# Redesigning a nanobody against a four helix bundle protein

The target is a four helix bundle protein from the Microgenomates group.

Target sequence: MIKNIDLVLDISVNLARVSDWVLSKSQHKQQRMDQFLKETEGFLLNLSTRTVPSRFQPTLRHFQKEFQQLLDEKNETNKNDWAEKALTWANILQHRAKFA

Starting nanobody, numbered sequentially along the chain: QVKLQESGGGLVQPGGSLRLSCASSVPISSFFYMGWYRQAPGKQRELVAGIQRSGSTFYADSVKGRFTISRDDAKNTVFLQMNSLTTEDTAVYYCNAETAENLVFDEYWGQGTQVTVSS

Folding the sequences together gives this model.
Amino acid sequence: MIKNIDLVLDISVNLARVSDWVLSKSQHKQQRMDQFLKETEGFLLNLSTRTVPSRFQPTLRHFQKEFQQLLDEKNETNKNDWAEKALTWANILQHRAKFA
Amino acid sequence: QVKLQESGGGLVQPGGSLRLSCASSVPISSFFYMGWYRQAPGKQRELVAGIQRSGSTFYADSVKGRFTISRDDAKNTVFLQMNSLTTEDTAVYYCNAETAENLVFDEYWGQGTQVTVSS
Repeated sequence: MIKNIDLVLDISVNLARVSDWVLSKSQHKQQRMDQFLKETEGFLLNLSTRTVPSRFQPTLRHFQKEFQQLLDEKNETNKNDWAEKALTWANILQHRAKFA
Repeated sequence: QVKLQESGGGLVQPGGSLRLSCASSVPISSFFYMGWYRQAPGKQRELVAGIQRSGSTFYADSVKGRFTISRDDAKNTVFLQMNSLTTEDTAVYYCNAETAENLVFDEYWGQGTQVTVSS
């Protein structure tokens, strides 16, 4: 069974990478970005079926809402704002993974 | 120092198979991503296949169904099984790995191994 902290750290890494790639014109980076987002959905679903510590629950609930908004907004013309949101959450999750 | 060394390239007839290996000087569990790229003469380097630490894989459309990327953590090695090769697969194949310690991303490359598909 994958530990909660490892799932959170993997989500964080994926968000940081897609933040970097959303501005790229490279076809293979766009395909990798789509794959990473799909993988992150899977990690988040896995994490949502678990019992997590009370210190982490507010972070998880907040991220669940914000990640869905990121997915809905992915094809917006304001890619810089999208990238900033993804990177912000990567940093939040990186920091708070120790509470998971 | 992280070092990646490719092997398994060579000359093969169309329809044949090759298995490429990429040996790492450090545990491959330390990479969040490893992949294979290729570059044919006069062309840009392109991503062929990738594997994330999670086990998730990616394949370029031109190789999907014919190539399989896999990893063996005990051997510190990533493999690329290449089947049903065509002359269009002729290229230098490069192993690539990425680390992400505290969201600081580093990238490593092997020296490459030649794959030639010719009658």

Every structure and outcome here is a computed prediction, not a laboratory measurement.

## Round 1: F32L+Y33P+L103P

Problem. In CDR1, F32 lies against target V13, R17 and F36, and Y33 against target R32. In CDR3, L103 touches target V13, A16, A90, N91 and Q94. What follows from replacing them together?

Solution. The variant scores far below the starting design, which remains the reference. No reliable pose emerges. Lost aromatic surface or proline's backbone constraints could be responsible.

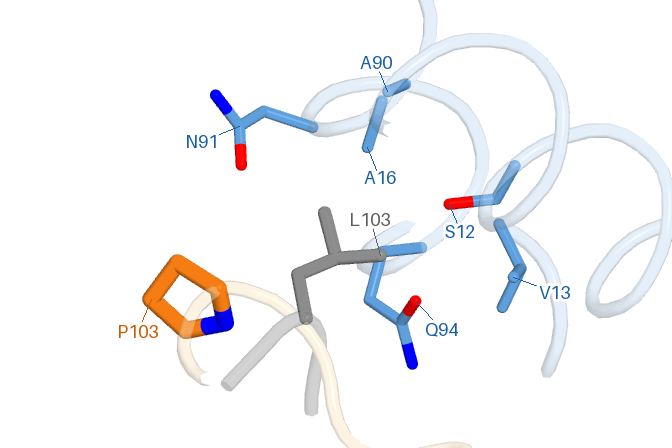
L103P overlaid on the earlier pose near target V13, A16 and A90, with the old side chain gray, the new orange and the target blue. In every panel, a dashed line is a polar contact in that particular model; a bond that most other predictions lack is treated as absent in the text.

## Round 2: Q52E+S54K+L103S

Problem. In CDR2, Q52 rests on target F36, while S54 hydrogen-bonds to target E39 and touches F43. L103 covers the patch around target A90. How do more polar residues fare?

Solution. The predicted effect is strongly negative, and the placement is uncertain. E52 may repel target E39 and S103 offers little nonpolar surface, but neither is tested alone.

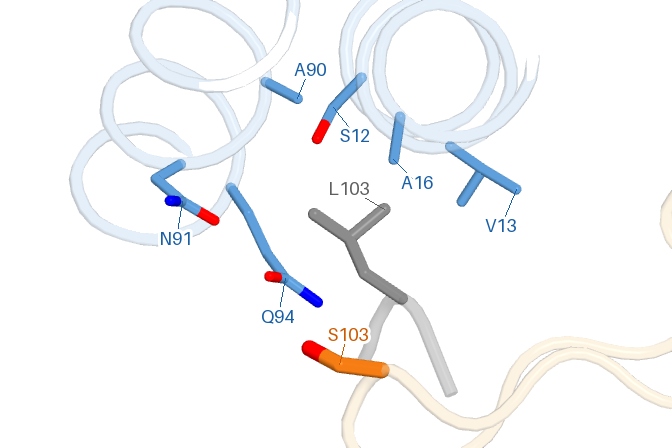
L103S near target V13, A16 and A90.

## Round 3: F32Y+E98I+L103I

Problem. E98 in CDR3 forms salt bridges with target R17 and R32, while F32 and L103 share target V13. What do these replacements bring?

Solution. The variant is expected to be a much weaker binder, again without a trustworthy pose. Removing the acid that pairs with the arginines is one plausible cause.

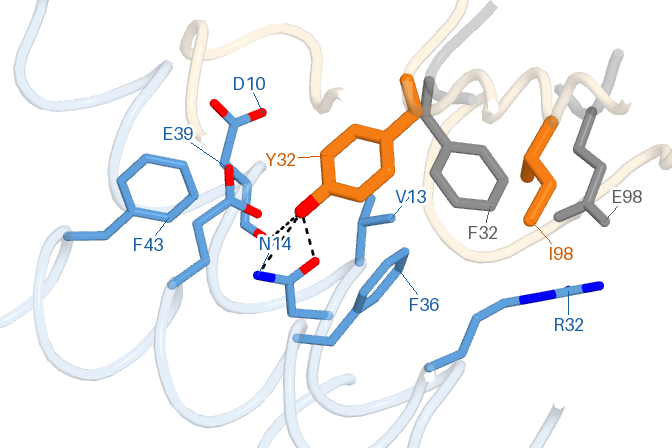
F32Y+E98I near target V13, R32 and F36.

## Round 4: Q52R

Problem. Q52 leans on target F36. What does a positive charge do here?

Solution. Predicted binding is about unchanged, so the reference stands. R52 bridges to target D10 and E39, hydrogen-bonds to N14 and touches F43. Binder F32 and S54 lose packing, perhaps cancelling the gain.

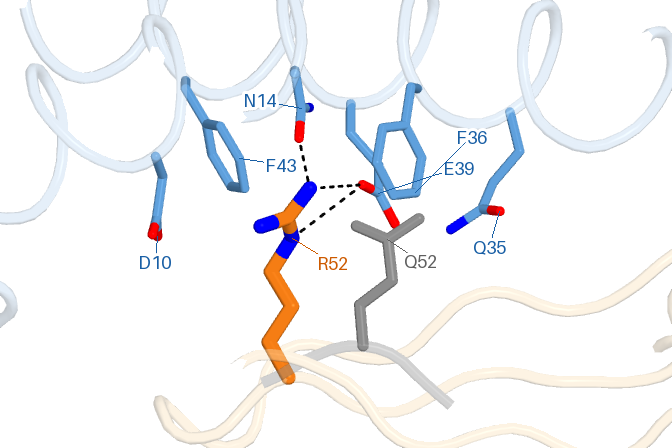
Q52R among target D10, N14, E39 and F43.

## Round 5: F32Y+Q52K+N102D

Problem. F32 and Q52 both touch target F36, and N102 in CDR3 grazes target Q94. How does this combination compare?

Solution. The modelled interaction gets stronger, and this becomes the reference. Y32 keeps its packing and adds a hydrogen bond to target R17. K52 retains target F36, hydrogen-bonds to N14 and pairs with E39, while D102 pairs with target K98. Better polar matching may explain the gain, though no single replacement can claim it.

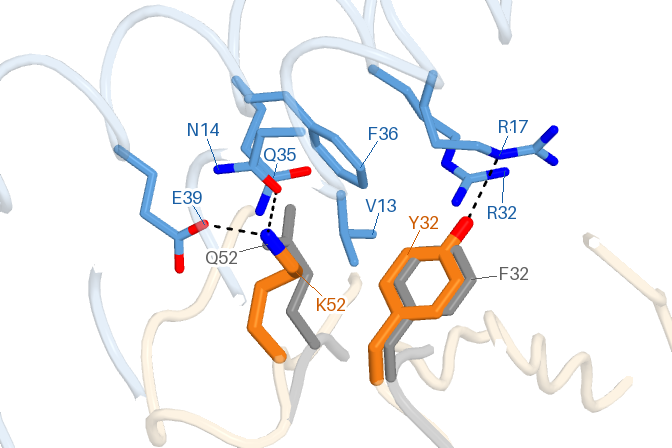
F32Y+Q52K near target N14, R17, F36 and E39.

## Round 6: K52Y

Problem. K52 engages target N14, F36 and E39. Can tyrosine do the same job?

Solution. The replacement is predicted to impair binding and is dropped. Y52 hydrogen-bonds to target N14 and E39, but the salt bridge disappears. The pose shifts, and binder Y32 and Y33 lose packing, suggesting that the ring fits only at their expense.

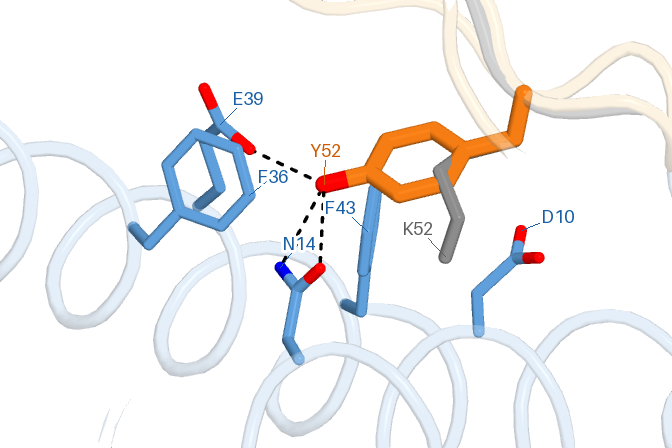
K52Y near target N14, F36 and E39, with the old binder overlaid on the new pose.

## Round 7: R53S

Problem. R53 in CDR2 forms a salt bridge with target D10. What happens with serine?

Solution. The variant scores above the reference and replaces it. S53 makes no lasting contact, but framework Q44 now hydrogen-bonds to the backbone of target Q27, and framework L47 engages target Q31. Releasing the bridge may let the framework settle closer.

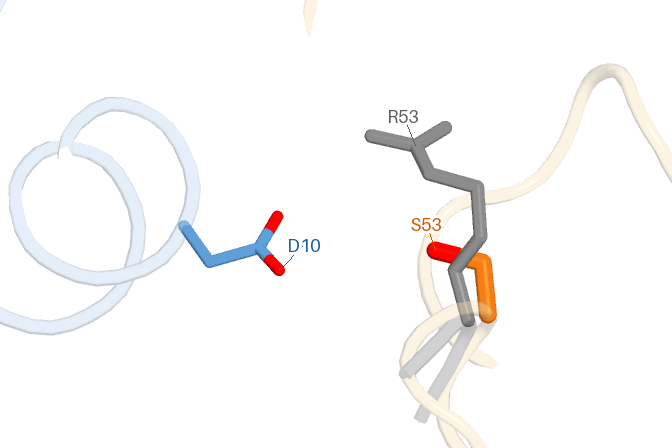
R53S beside target D10.

## Round 8: D102W

Problem. D102 pairs with target K98. How does a large aromatic compare?

Solution. The modelled interaction gets much weaker, so aspartate stays. W102 spreads over target S12, V13, A16, A90, N91 and Q94, largely the patch used by binder L103. The pose moves and L103 loses target V13, so the two probably compete for space.

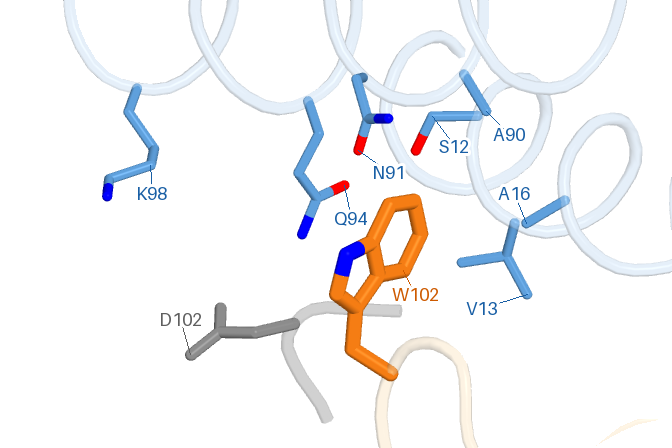
D102W near target V13, A90, Q94 and K98.

## Round 9: N96Q

Problem. N96, at the base of CDR3, only brushes target R32. Does a longer amide matter?

Solution. The predicted effect is positive, and Q96 joins the reference. It too only brushes target R32, so the contacts leave the gain unexplained.

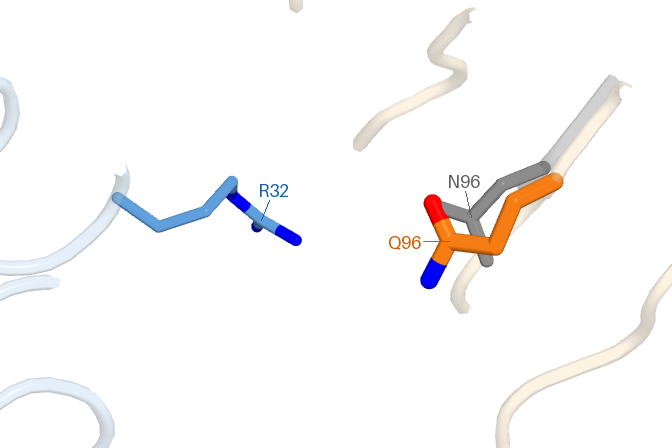
N96Q beside target R32.

## Round 10: K52Y

Problem. In the current reference, K52 bridges to target D10 as well as E39. How does tyrosine fare in this setting?

Solution. It scores far below the reference. Y52 again hydrogen-bonds to target N14 and E39, the pose shifts, and binder Y33 lets go of target R32. This acidic spot seems to suit a flexible cation better than a ring.

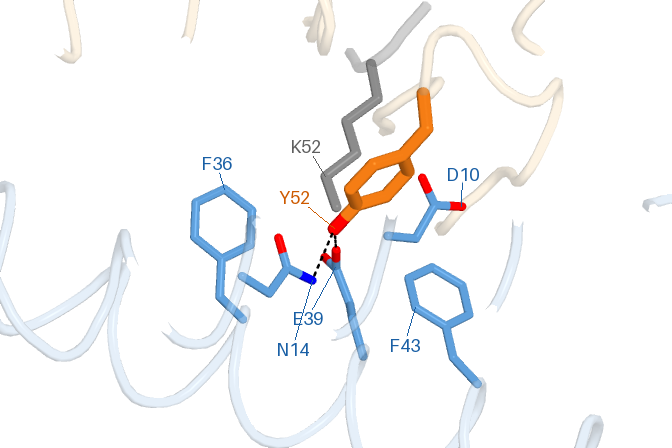
K52Y among target D10, N14, E39 and F43.

## Round 11: Y32W

Problem. Y32 now rests only on target V13. What does a larger ring change?

Solution. The predicted effect is neutral, and tyrosine stays. W32 also reaches target R17 and F36, but binder Y33 loses its hydrogen bond to target R32, possibly an even trade.

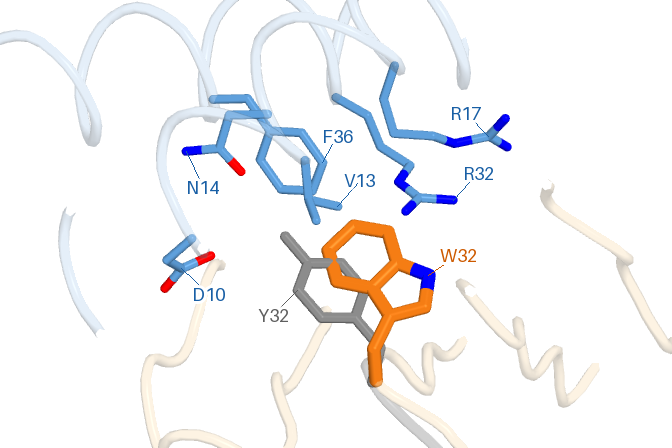
Y32W near target V13, R17 and F36.

## Round 12: S56L

Problem. S56 in CDR2 hydrogen-bonds to target E39. Can leucine substitute?

Solution. This variant is expected to be a weaker binder and is set aside. L56 lies against target E39 and F43, while binder Y33 and K52 lose contacts. The carboxylate probably prefers a hydroxyl to a hydrocarbon neighbour.

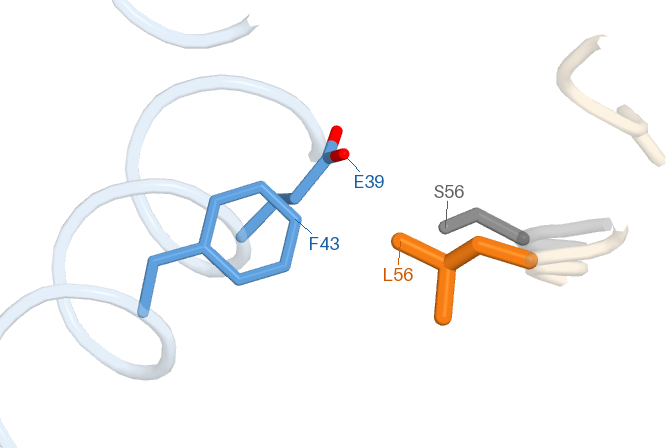
S56L beside target E39 and F43.

## Round 13: Y32L+Y59I+D102K

Problem. Y32 touches target V13, Y59 in CDR2 has a backbone hydrogen bond with target Q35, and D102 pairs with target K98. What is their joint effect?

Solution. The replacements are predicted to impair binding greatly, and none is kept. L32 touches target V13 and F36, but I59 and K102 find no stable partner. K102 may be repelled by target K98, though the causes cannot be separated.

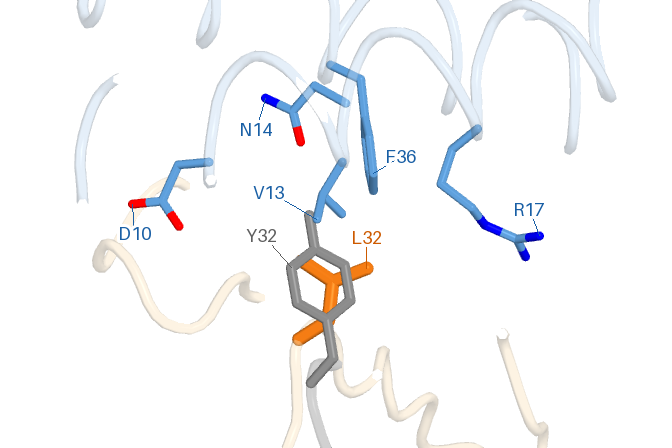
Y32L near target V13, R17 and F36.

## Round 14: D102G

Problem. D102 still bridges to target K98. What if it has no side chain?

Solution. The modelled interaction gets stronger, making this the reference. G102 just skims target V13 and Q94. Its bridge is gone, as is that from binder K52 to target D10, so contacts do not explain the gain. Glycine may let the loop relax beside L103.

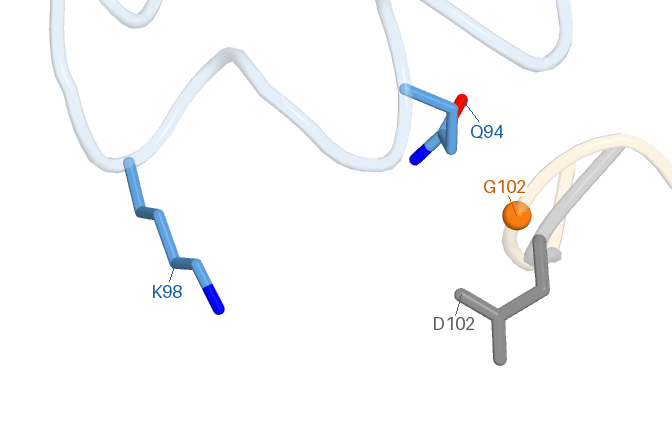
D102G near target Q94 and K98.

## Round 15: F58L

Problem. F58 in CDR2 lies across target Q35, F36 and E39. Does it need to be aromatic?

Solution. Leucine scores far below the reference and is discarded. L58 touches target Q31, R32 and Q35, leaving F36 and E39, while binder Y33 and L103 lose contacts. The broad ring probably helps seat the nanobody on this helix.

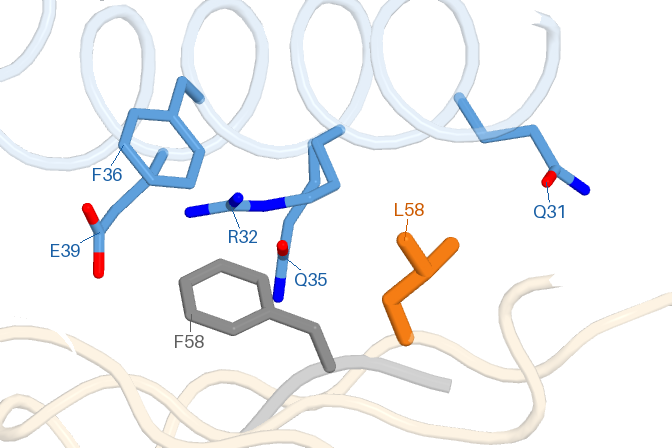
F58L near target Q31, R32, Q35 and F36.

## Round 16: Y33K+S56D+L103I

Problem. Y33 hydrogen-bonds to target R32 and lies against it and F36. S56 bonds to target E39, and L103 covers the A90 patch. How do these replacements fare?

Solution. The predicted effect is strongly negative, with no dependable pose. Like charges may meet, K33 facing target R32 and D56 facing target E39, but I103 could also contribute.

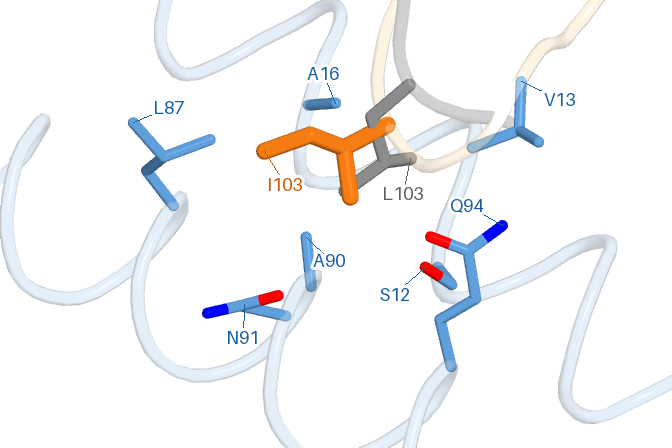
L103I near target V13, A16 and A90.

## Round 17: Y33H

Problem. Y33 contacts target R32 and F36. Is a smaller polar ring equivalent?

Solution. The variant is expected to be a much weaker binder, so tyrosine stays. H33 keeps the hydrogen bond but loses the packing. The pose shifts and framework Y37 and Q44 lose contacts, suggesting that the hydrogen bond alone is insufficient.

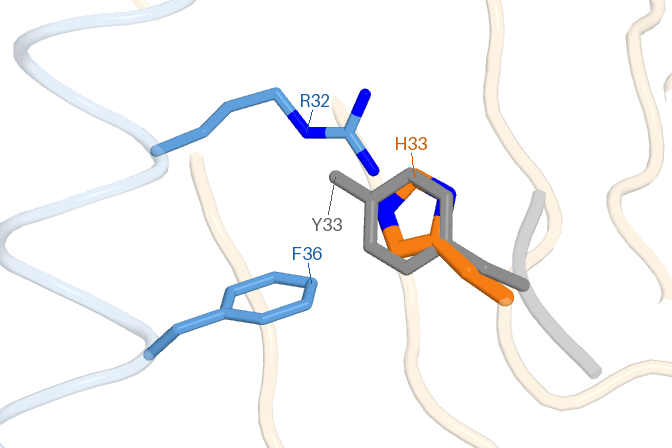
Y33H beside target R32 and F36.

## What the target wants

The best design comes from round 14 and carries F32Y+Q52K+R53S+N96Q+N102G. It scores far above the start, with a confidently predicted interface.

Final sequence: QVKLQESGGGLVQPGGSLRLSCASSVPISSFYYMGWYRQAPGKQRELVAGIKSSGSTFYADSVKGRFTISRDDAKNTVFLQMNSLTTEDTAVYYCQAETAEGLVFDEYWGQGTQVTVSS

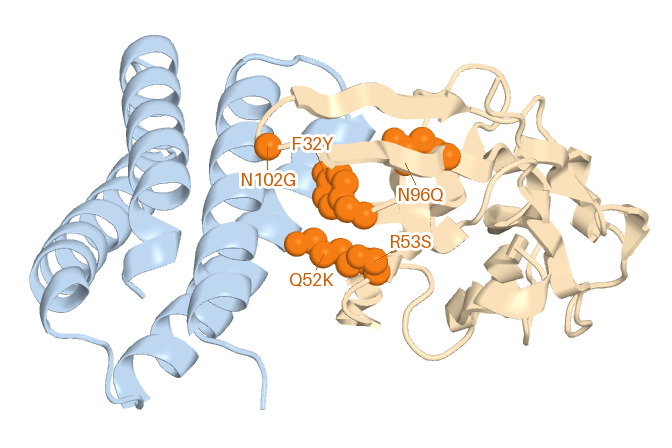
The final complex, with the target pale blue, the binder pale orange and side chains that differ from the start as orange spheres.

The predictions favor aromatic rings at binder positions 33 and 58, against target R32, Q35 and F36, and accept tyrosine or tryptophan at 32. Around target E39, they favor lysine at binder 52 and serine at 56. They also prefer serine at binder 53, glutamine at 96 and glycine at 102.

Binder E98 pairs with target R17 and R32, while binder L103 and F105 cover target V13 and A16. Every variant altering E98 or L103 fares much worse, though always alongside other replacements. Framework Y37, Q44 and L47 extend the interface toward target Q27, H28 and Q31.

The models argue against tyrosine at binder 52, leucine at 56 or 58, histidine at 33 and tryptophan at 102. An added contact or salt bridge is no guarantee of better predicted binding, particularly when it disturbs the rest of the interface.